Scientist: The target is a nucleotidyltransferase domain-containing protein from Chloroflexota: MMAQAVVSSTPQKDLQQAVQILKDAGCSAVYLFGSQAKGNAHDQSDIDLAIQGCPEGRFFHLVGQLYMELDTRIDLVDLDNQGDPFVRRLIASGELVPIV

The starting design is a 90-residue minibinder: NEELKAVFKYLINQFPKFFREGGGDDFEDEVLERFVSLIKNLRREFKENFDDDKKRELDDLLALLTKYKDSDDDEDAGEAIMDAMRRLIQ

Backbone model:
Amino acid sequence: MMAQAVVSSTPQKDLQQAVQILKDAGCSAVYLFGSQAKGNAHDQSDIDLAIQGCPEGRFFHLVGQLYMELDTRIDLVDLDNQGDPFVRRLIASGELVPIV
Amino acid sequence: NEELKAVFKYLINQFPKFFREGGGDDFEDEVLERFVSLIKNLRREFKENFDDDKKRELDDLLALLTKYKDSDDDEDAGEAIMDAMRRLIQ
Repeated sequence: MMAQAVVSSTPQKDLQQAVQILKDAGCSAVYLFGSQAKGNAHDQSDIDLAIQGCPEGRFFHLVGQLYMELDTRIDLVDLDNQGDPFVRRLIASGELVPIV
Repeated sequence: NEELKAVFKYLINQFPKFFREGGGDDFEDEVLERFVSLIKNLRREFKENFDDDKKRELDDLLALLTKYKDSDDDEDAGEAIMDAMRRLIQ
């Protein structure tokens, strides 16, 4: 049973849709970071998401799907990508906010 | 291929944020390392989707990024990297 959603802004709608797409693809966890996580978002802000458990070979397909289906620009970070030095800093920052 | 174009647009957006946010003459090694990591993963993930021209352009981009990381940063090299990315979208 979904809570009554306020669908008054495009970033909020796109965030909900992005999370659904990522969960449907098999990601085990989705986190918010950046301006949305800090409450500093505005209508033109990117939505910054981090994921765990992305099925192998699916990350850039998901990026493409999000870019094609959503109006808001999504920054997507794969927390399982050990070769990305930003991942270590992001985890250490304490900035990640889990999304259900 | 619209999916692949969207992926390259994502990658370009990751790179210009460093240039605009860093504000300095030198690129941070970590930003370049991140970009190399993302390009290698893309190359592996989309291996069967690239024609020979795209494969060569990706390999040239990786070589350019590696050379740039190993030497002092050069503003012309940064522009060359961005131009290579724009060509990949087309």

Where do they meet?

Colleague: All structures and binding effects here are computed, not measured. Binder helix 1 lies along the target helix bearing F60, H61, G64, Y67 and M68, and reaches the strand at D75. Binder helix 2 runs from target P85 and R89 to the loop just before F60.

Scientist: Could F46L with R86K cost the binder some grip?

Colleague: No, the predicted grip stays about as before, so the start remains our baseline. Binder F46 rests against target F60 and H61, whereas leucine makes no lasting contact, and binder E45 also lets go of H61. Binder position 86, in helix 4, is off the interface either way. The ring at 46 appears dispensable.

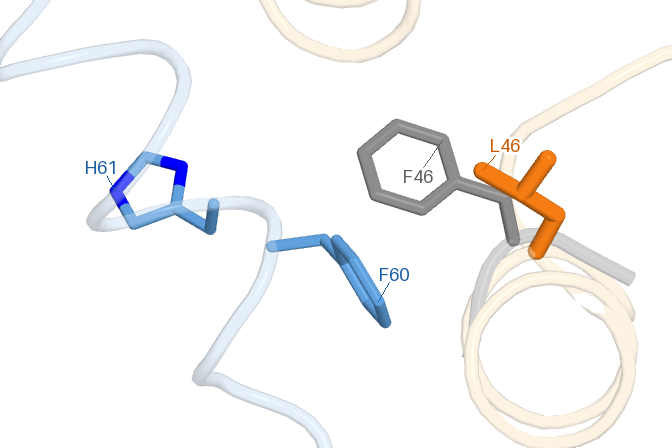
F46L beside target F60 and H61, with the old side chain gray, the new one orange and target residues blue. In every panel, a dashed line is a polar contact in that particular model; some don't hold up in repeat predictions, and the text doesn't count them.

Scientist: Any binding penalty from Q14N, E28I and R34V?

Colleague: Yes, a large predicted penalty. In the baseline, binder Q14 hydrogen-bonds to target D75, binder R34 forms a salt bridge with target D84, and binder E28 has no steady partner. Shorter side chains may forfeit both links, but the variant cannot be placed reliably, so its contacts are unknown.

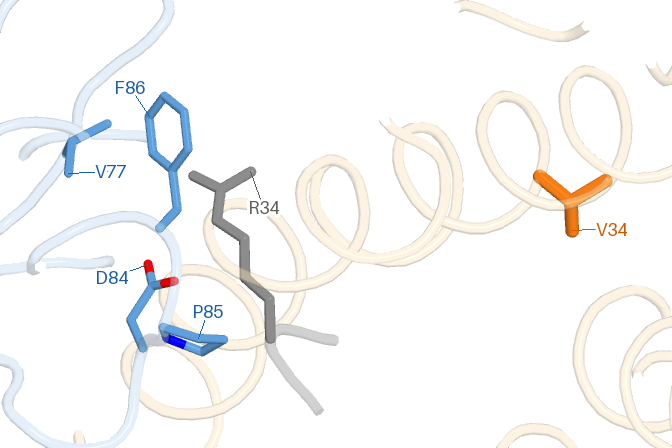
R34V, overlaid on the earlier design's pose, near target V77, D84, P85 and F86.

Scientist: Which direction does affinity move with E3S and E30P?

Colleague: Downward, in the prediction. Binder position 3 loses its hydrogen bond to target H61, and position 30 its salt bridge to target R89. Proline may also strain helix 2. Either mutation could be responsible.

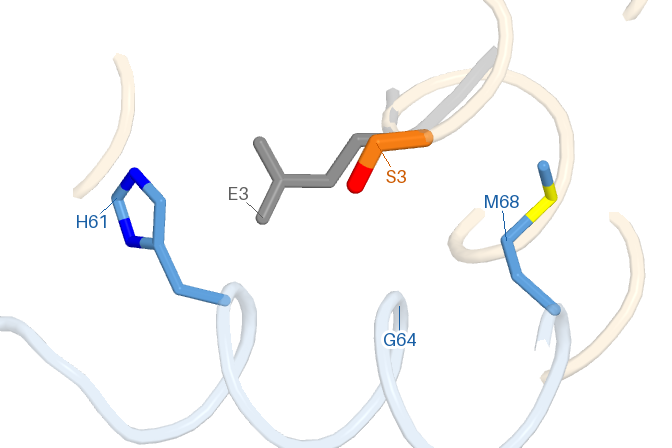
E3S near target H61, G64 and M68.

Scientist: Do E33M and E45Q give the target a stronger partner than the baseline?

Colleague: No, a much weaker one is predicted. Binder E45 accepts hydrogen bonds from the backbone of target F59, F60 and H61, at the start of a helix, where a negative charge is generally welcome. Neutral glutamine keeps only a contact with F60. Losing that helix cap plausibly hurts, though binder position 33 also leaves target P85.

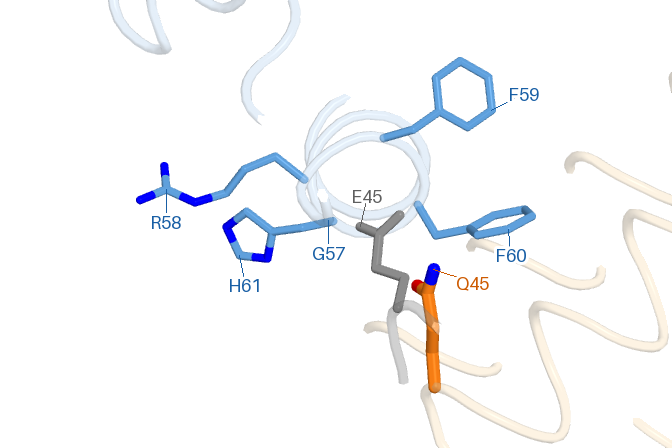
E45Q beside target G57 through H61.

Scientist: Could E3A with E30Q loosen the grip?

Colleague: Yes, the modelled grip loosens greatly. Alanine gives up target H61 and only grazes G64 and M68, while glutamine loses the salt bridge to target R89. Binder Y10 also slips off target Y67, so the cause may be shared.

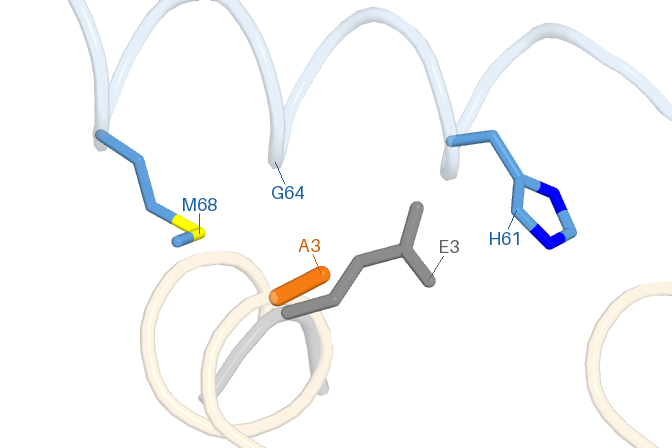
E3A near target H61, G64 and M68.

Scientist: Any penalty from E3F, N13D and P16R?

Colleague: None; it's a predicted bonus, and all three enter the baseline. Binder F3 trades a hydrogen bond for packing across target H61, G64 and M68, where glycine probably leaves room for a ring. Binder D13 keeps the hydrogen bond to target Y67 and brings a negative charge near R73. Position 16 has no steady contact before or after. Binder K17 also gains a salt bridge to target D48, and binder F18 meets target F86. No single mutation can take the credit.

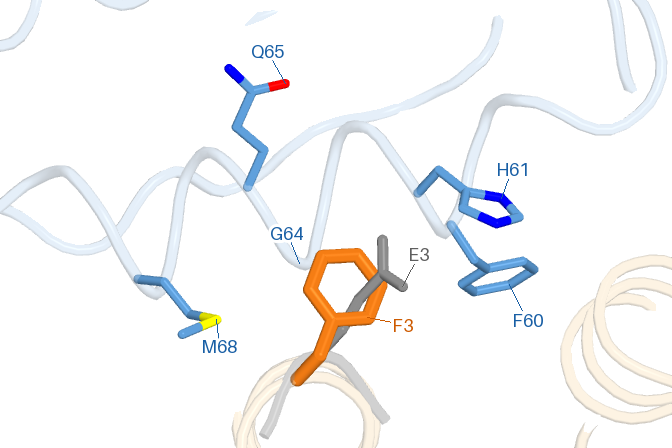
E3F among target F60, H61, G64, Q65 and M68.

Scientist: Which way does affinity go with E2R and I39T?

Colleague: Upward, as computed, and both are carried forward. Binder E2 only brushes target M68, whereas arginine lies against it. Position 39 stays off the interface, and binder K17 adds a salt bridge to target D46. The added contacts may help, but the two mutations are not tested apart.

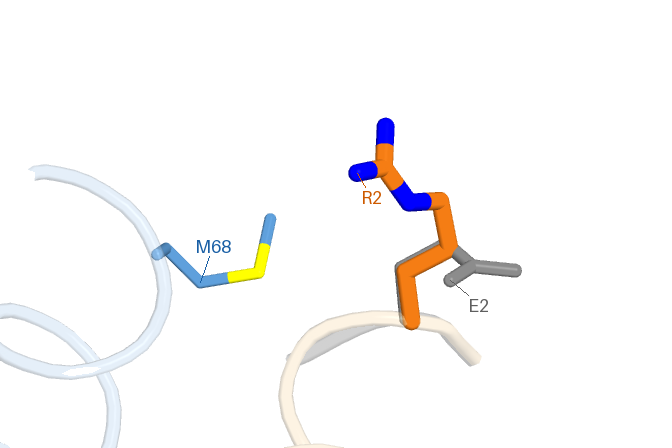
E2R beside target M68.

Scientist: Do F18G, S37D and L42A make a stronger partner?

Colleague: No, a far weaker one, by prediction. Glycine removes the ring touching target F86 and may destabilize helix 1. Aspartate keeps serine's contacts with target N81 and G83, but brings negative charge near D84. Alanine still touches target F60, with less hydrophobic surface than leucine offers.

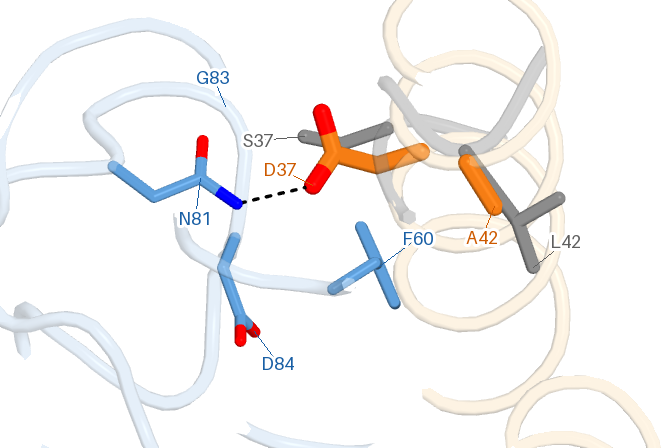
S37D and L42A near target F60, N81, G83 and D84.

Scientist: Could F35M with E45D cost some grip?

Colleague: Yes, the predicted grip loosens. Binder position 35 has no lasting target contact either way. Aspartate retains the charge at 45 but is one carbon shorter, and here it touches only target G57, losing the helix cap. That suggests reach matters alongside charge.

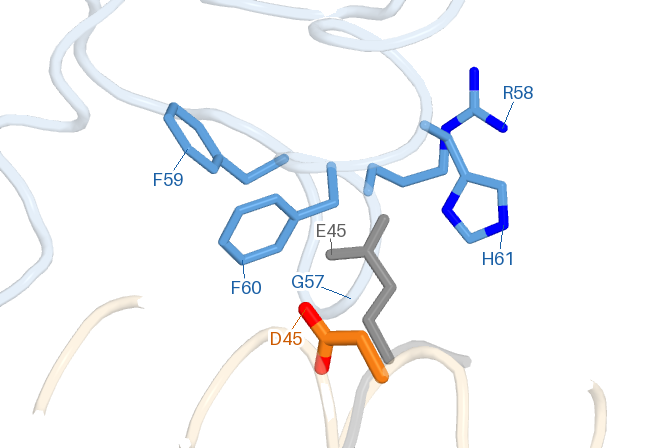
E45D beside target G57 through H61.

Scientist: Any binding penalty from F3W, E30I and L38Q?

Colleague: Yes, a heavy one is expected. Tryptophan covers the same target residues as phenylalanine and adds a hydrogen bond to the H61 backbone. However, isoleucine drops the salt bridge to target R89, and glutamine sets a polar group against target F60. Those two look the likelier causes.

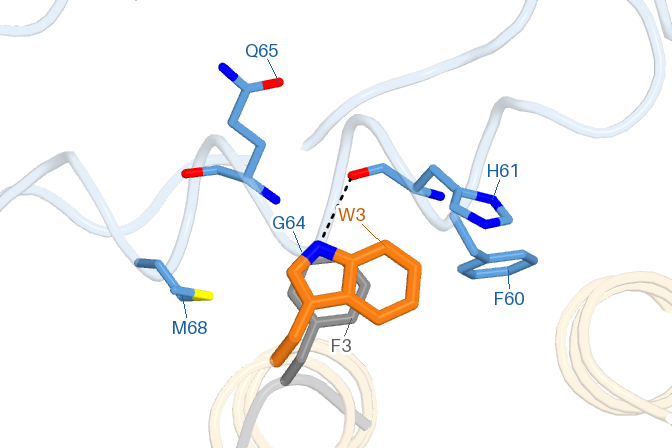
F3W among target F60, H61, G64, Q65 and M68.

Scientist: Where does affinity move with S37D, E45D and D74S?

Colleague: Downward, in the model. Binder D37 keeps its contacts with target N81 and G83, and binder position 74 remains off the interface. Binder D45 again reaches only target G57, making the missing cap a plausible cause.

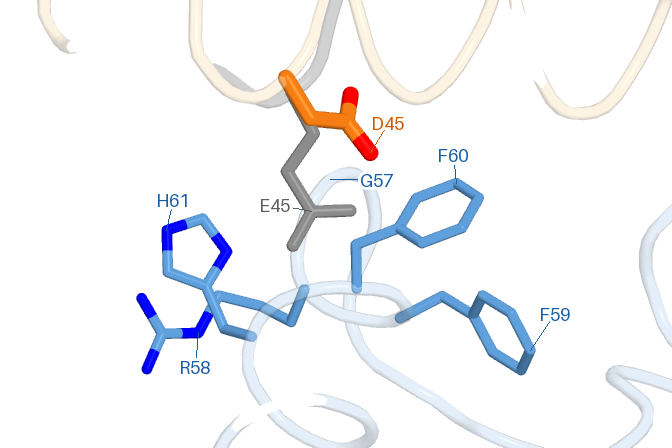
E45D near target G57, R58, F59, F60 and H61.

Scientist: Do F3M, R34H and E45D give the target a stronger partner?

Colleague: No, a roughly equivalent one is predicted, so the baseline stands. Methionine covers the same patch as phenylalanine, and histidine replaces the salt bridge to target D84 with a hydrogen bond. This time binder D45 does bond to the backbone of target F59 and F60. Aspartate apparently can cap the helix, but less dependably than glutamate.

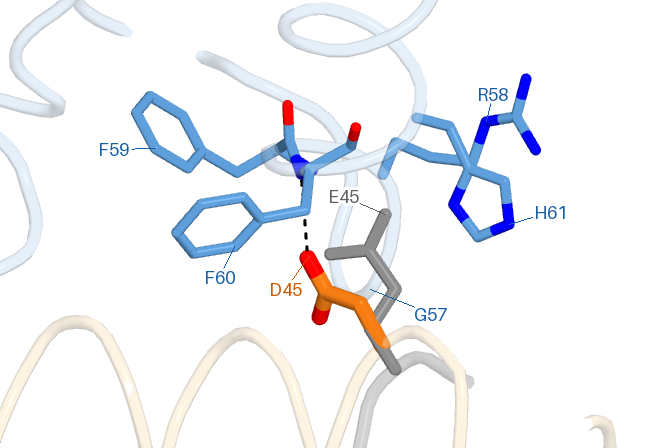
E45D with target residues G57 through H61.

Scientist: Could S37D and L42A alone cost the binder grip?

Colleague: Yes, the computed grip loosens sharply, so this pair needs no help from F18G to do harm. Binder D37 now loses target N81 and G83, and binder F18 leaves target F86. Repulsion from target D84 and thinner coverage of F60 by alanine are both possible reasons.

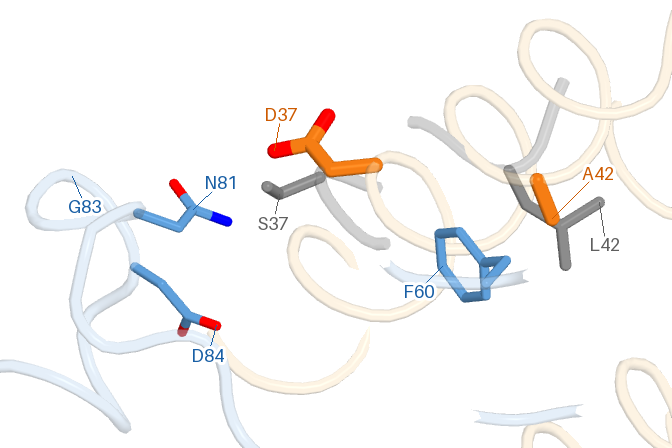
S37D and L42A beside target F60, N81, G83 and D84.

Scientist: Any penalty from E33N with L38I?

Colleague: Yes, a predicted penalty. Binder positions 33 and 34 both lose target P85, and binder S37 releases target N81 and G83. Isoleucine still meets target F60, though branching closer to the backbone may alter how helix 2 sits.

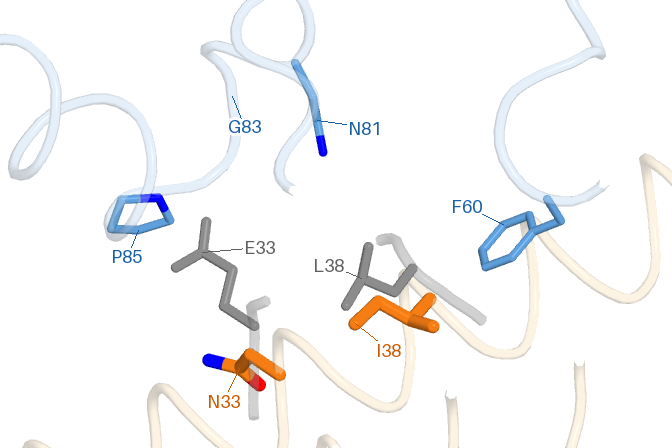
L38I and E33N near target F60, N81, G83 and P85.

Scientist: Which direction does affinity take with E33D and S37N?

Colleague: Predicted affinity stays about put, and neither is kept. Aspartate only skims target P85, while asparagine keeps the bond to target N81 and adds one to the G83 backbone. The changes may offset each other, or both may matter little.

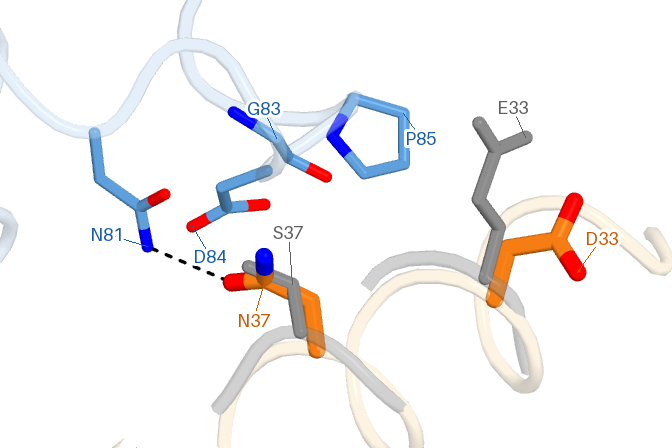
S37N and E33D near target N81, G83, D84 and P85.

Scientist: Do F3L and L38N make a stronger partner than the baseline?

Colleague: No, a weaker one, as modelled. Leucine retains phenylalanine's contacts, but asparagine puts a polar amide against target F60, probably a poor match. Binder Y10 also loses F60, and binder K17 loses a salt bridge to target D75.

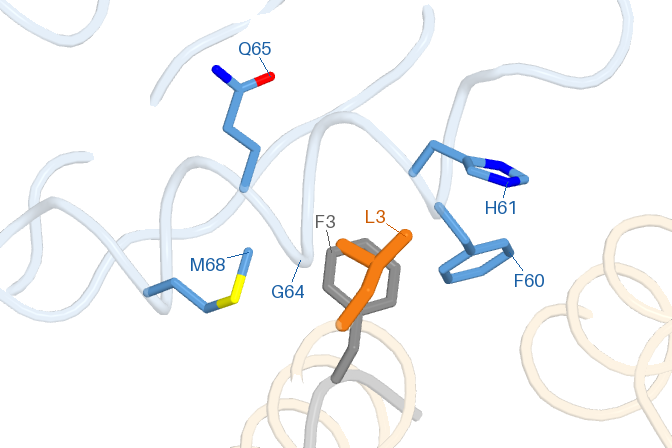
F3L among target F60, H61, G64, Q65 and M68.

Scientist: Could K9L with L38I loosen the grip?

Colleague: Yes, the expected grip loosens greatly. Leucine still touches target Y67 and removes a positive charge near target R73, while isoleucine stays on target F60. Those direct contacts don't explain the drop. Elsewhere, binder Y10 loses target F60 and Y67, and binder D13 its bond to Y67, hinting that helix 1 shifts.

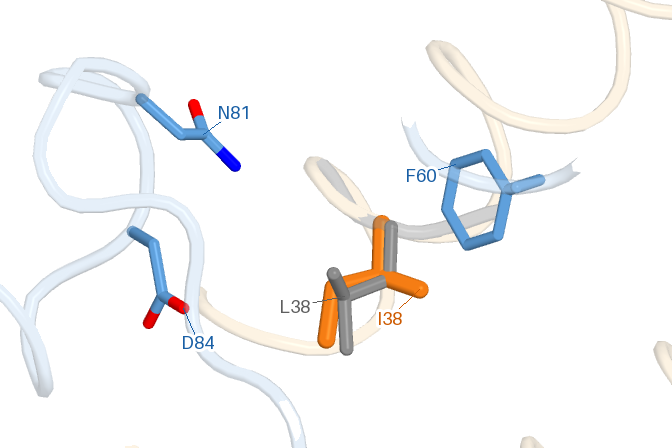
L38I near target F60, N81 and D84.

Scientist: Which design is best overall?

Colleague: The one from trial 7, carrying E2R, E3F, N13D, P16R and I39T, is predicted to bind far better than the start: NRFLKAVFKYLIDQFRKFFREGGGDDFEDEVLERFVSLTKNLRREFKENFDDDKKRELDDLLALLTKYKDSDDDEDAGEAIMDAMRRLIQ

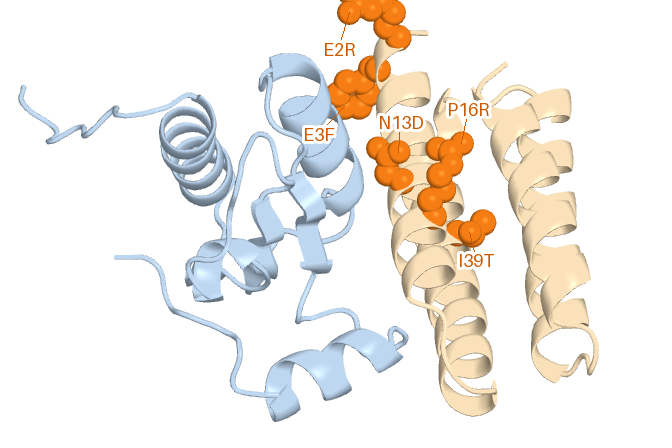
The final complex, with the target pale blue, the binder pale orange and side chains that differ from the start as orange spheres.

Scientist: What does this target want from a binder?

Colleague: The predictions favor hydrophobic cover for target F60, from binder V7, Y10, L38 and L42, and a large nonpolar side chain at position 3 over target G64 and M68, with binder R2 alongside. Around that core they favor matched charges: binder D13 with target R73, binder K17 with target D46, D48 and D75, binder E30 with target R89, and binder R34 with target D84. Glutamate at 45 caps the target helix most dependably, and position 37 suits a small, neutral hydrogen-bonding residue.

Because the mutations come in groups, the warnings are inferences: avoid tiny side chains at 3 or 42, polar residues or isoleucine at 38, aspartate at 37, and losing the negative charge at 30 or 45.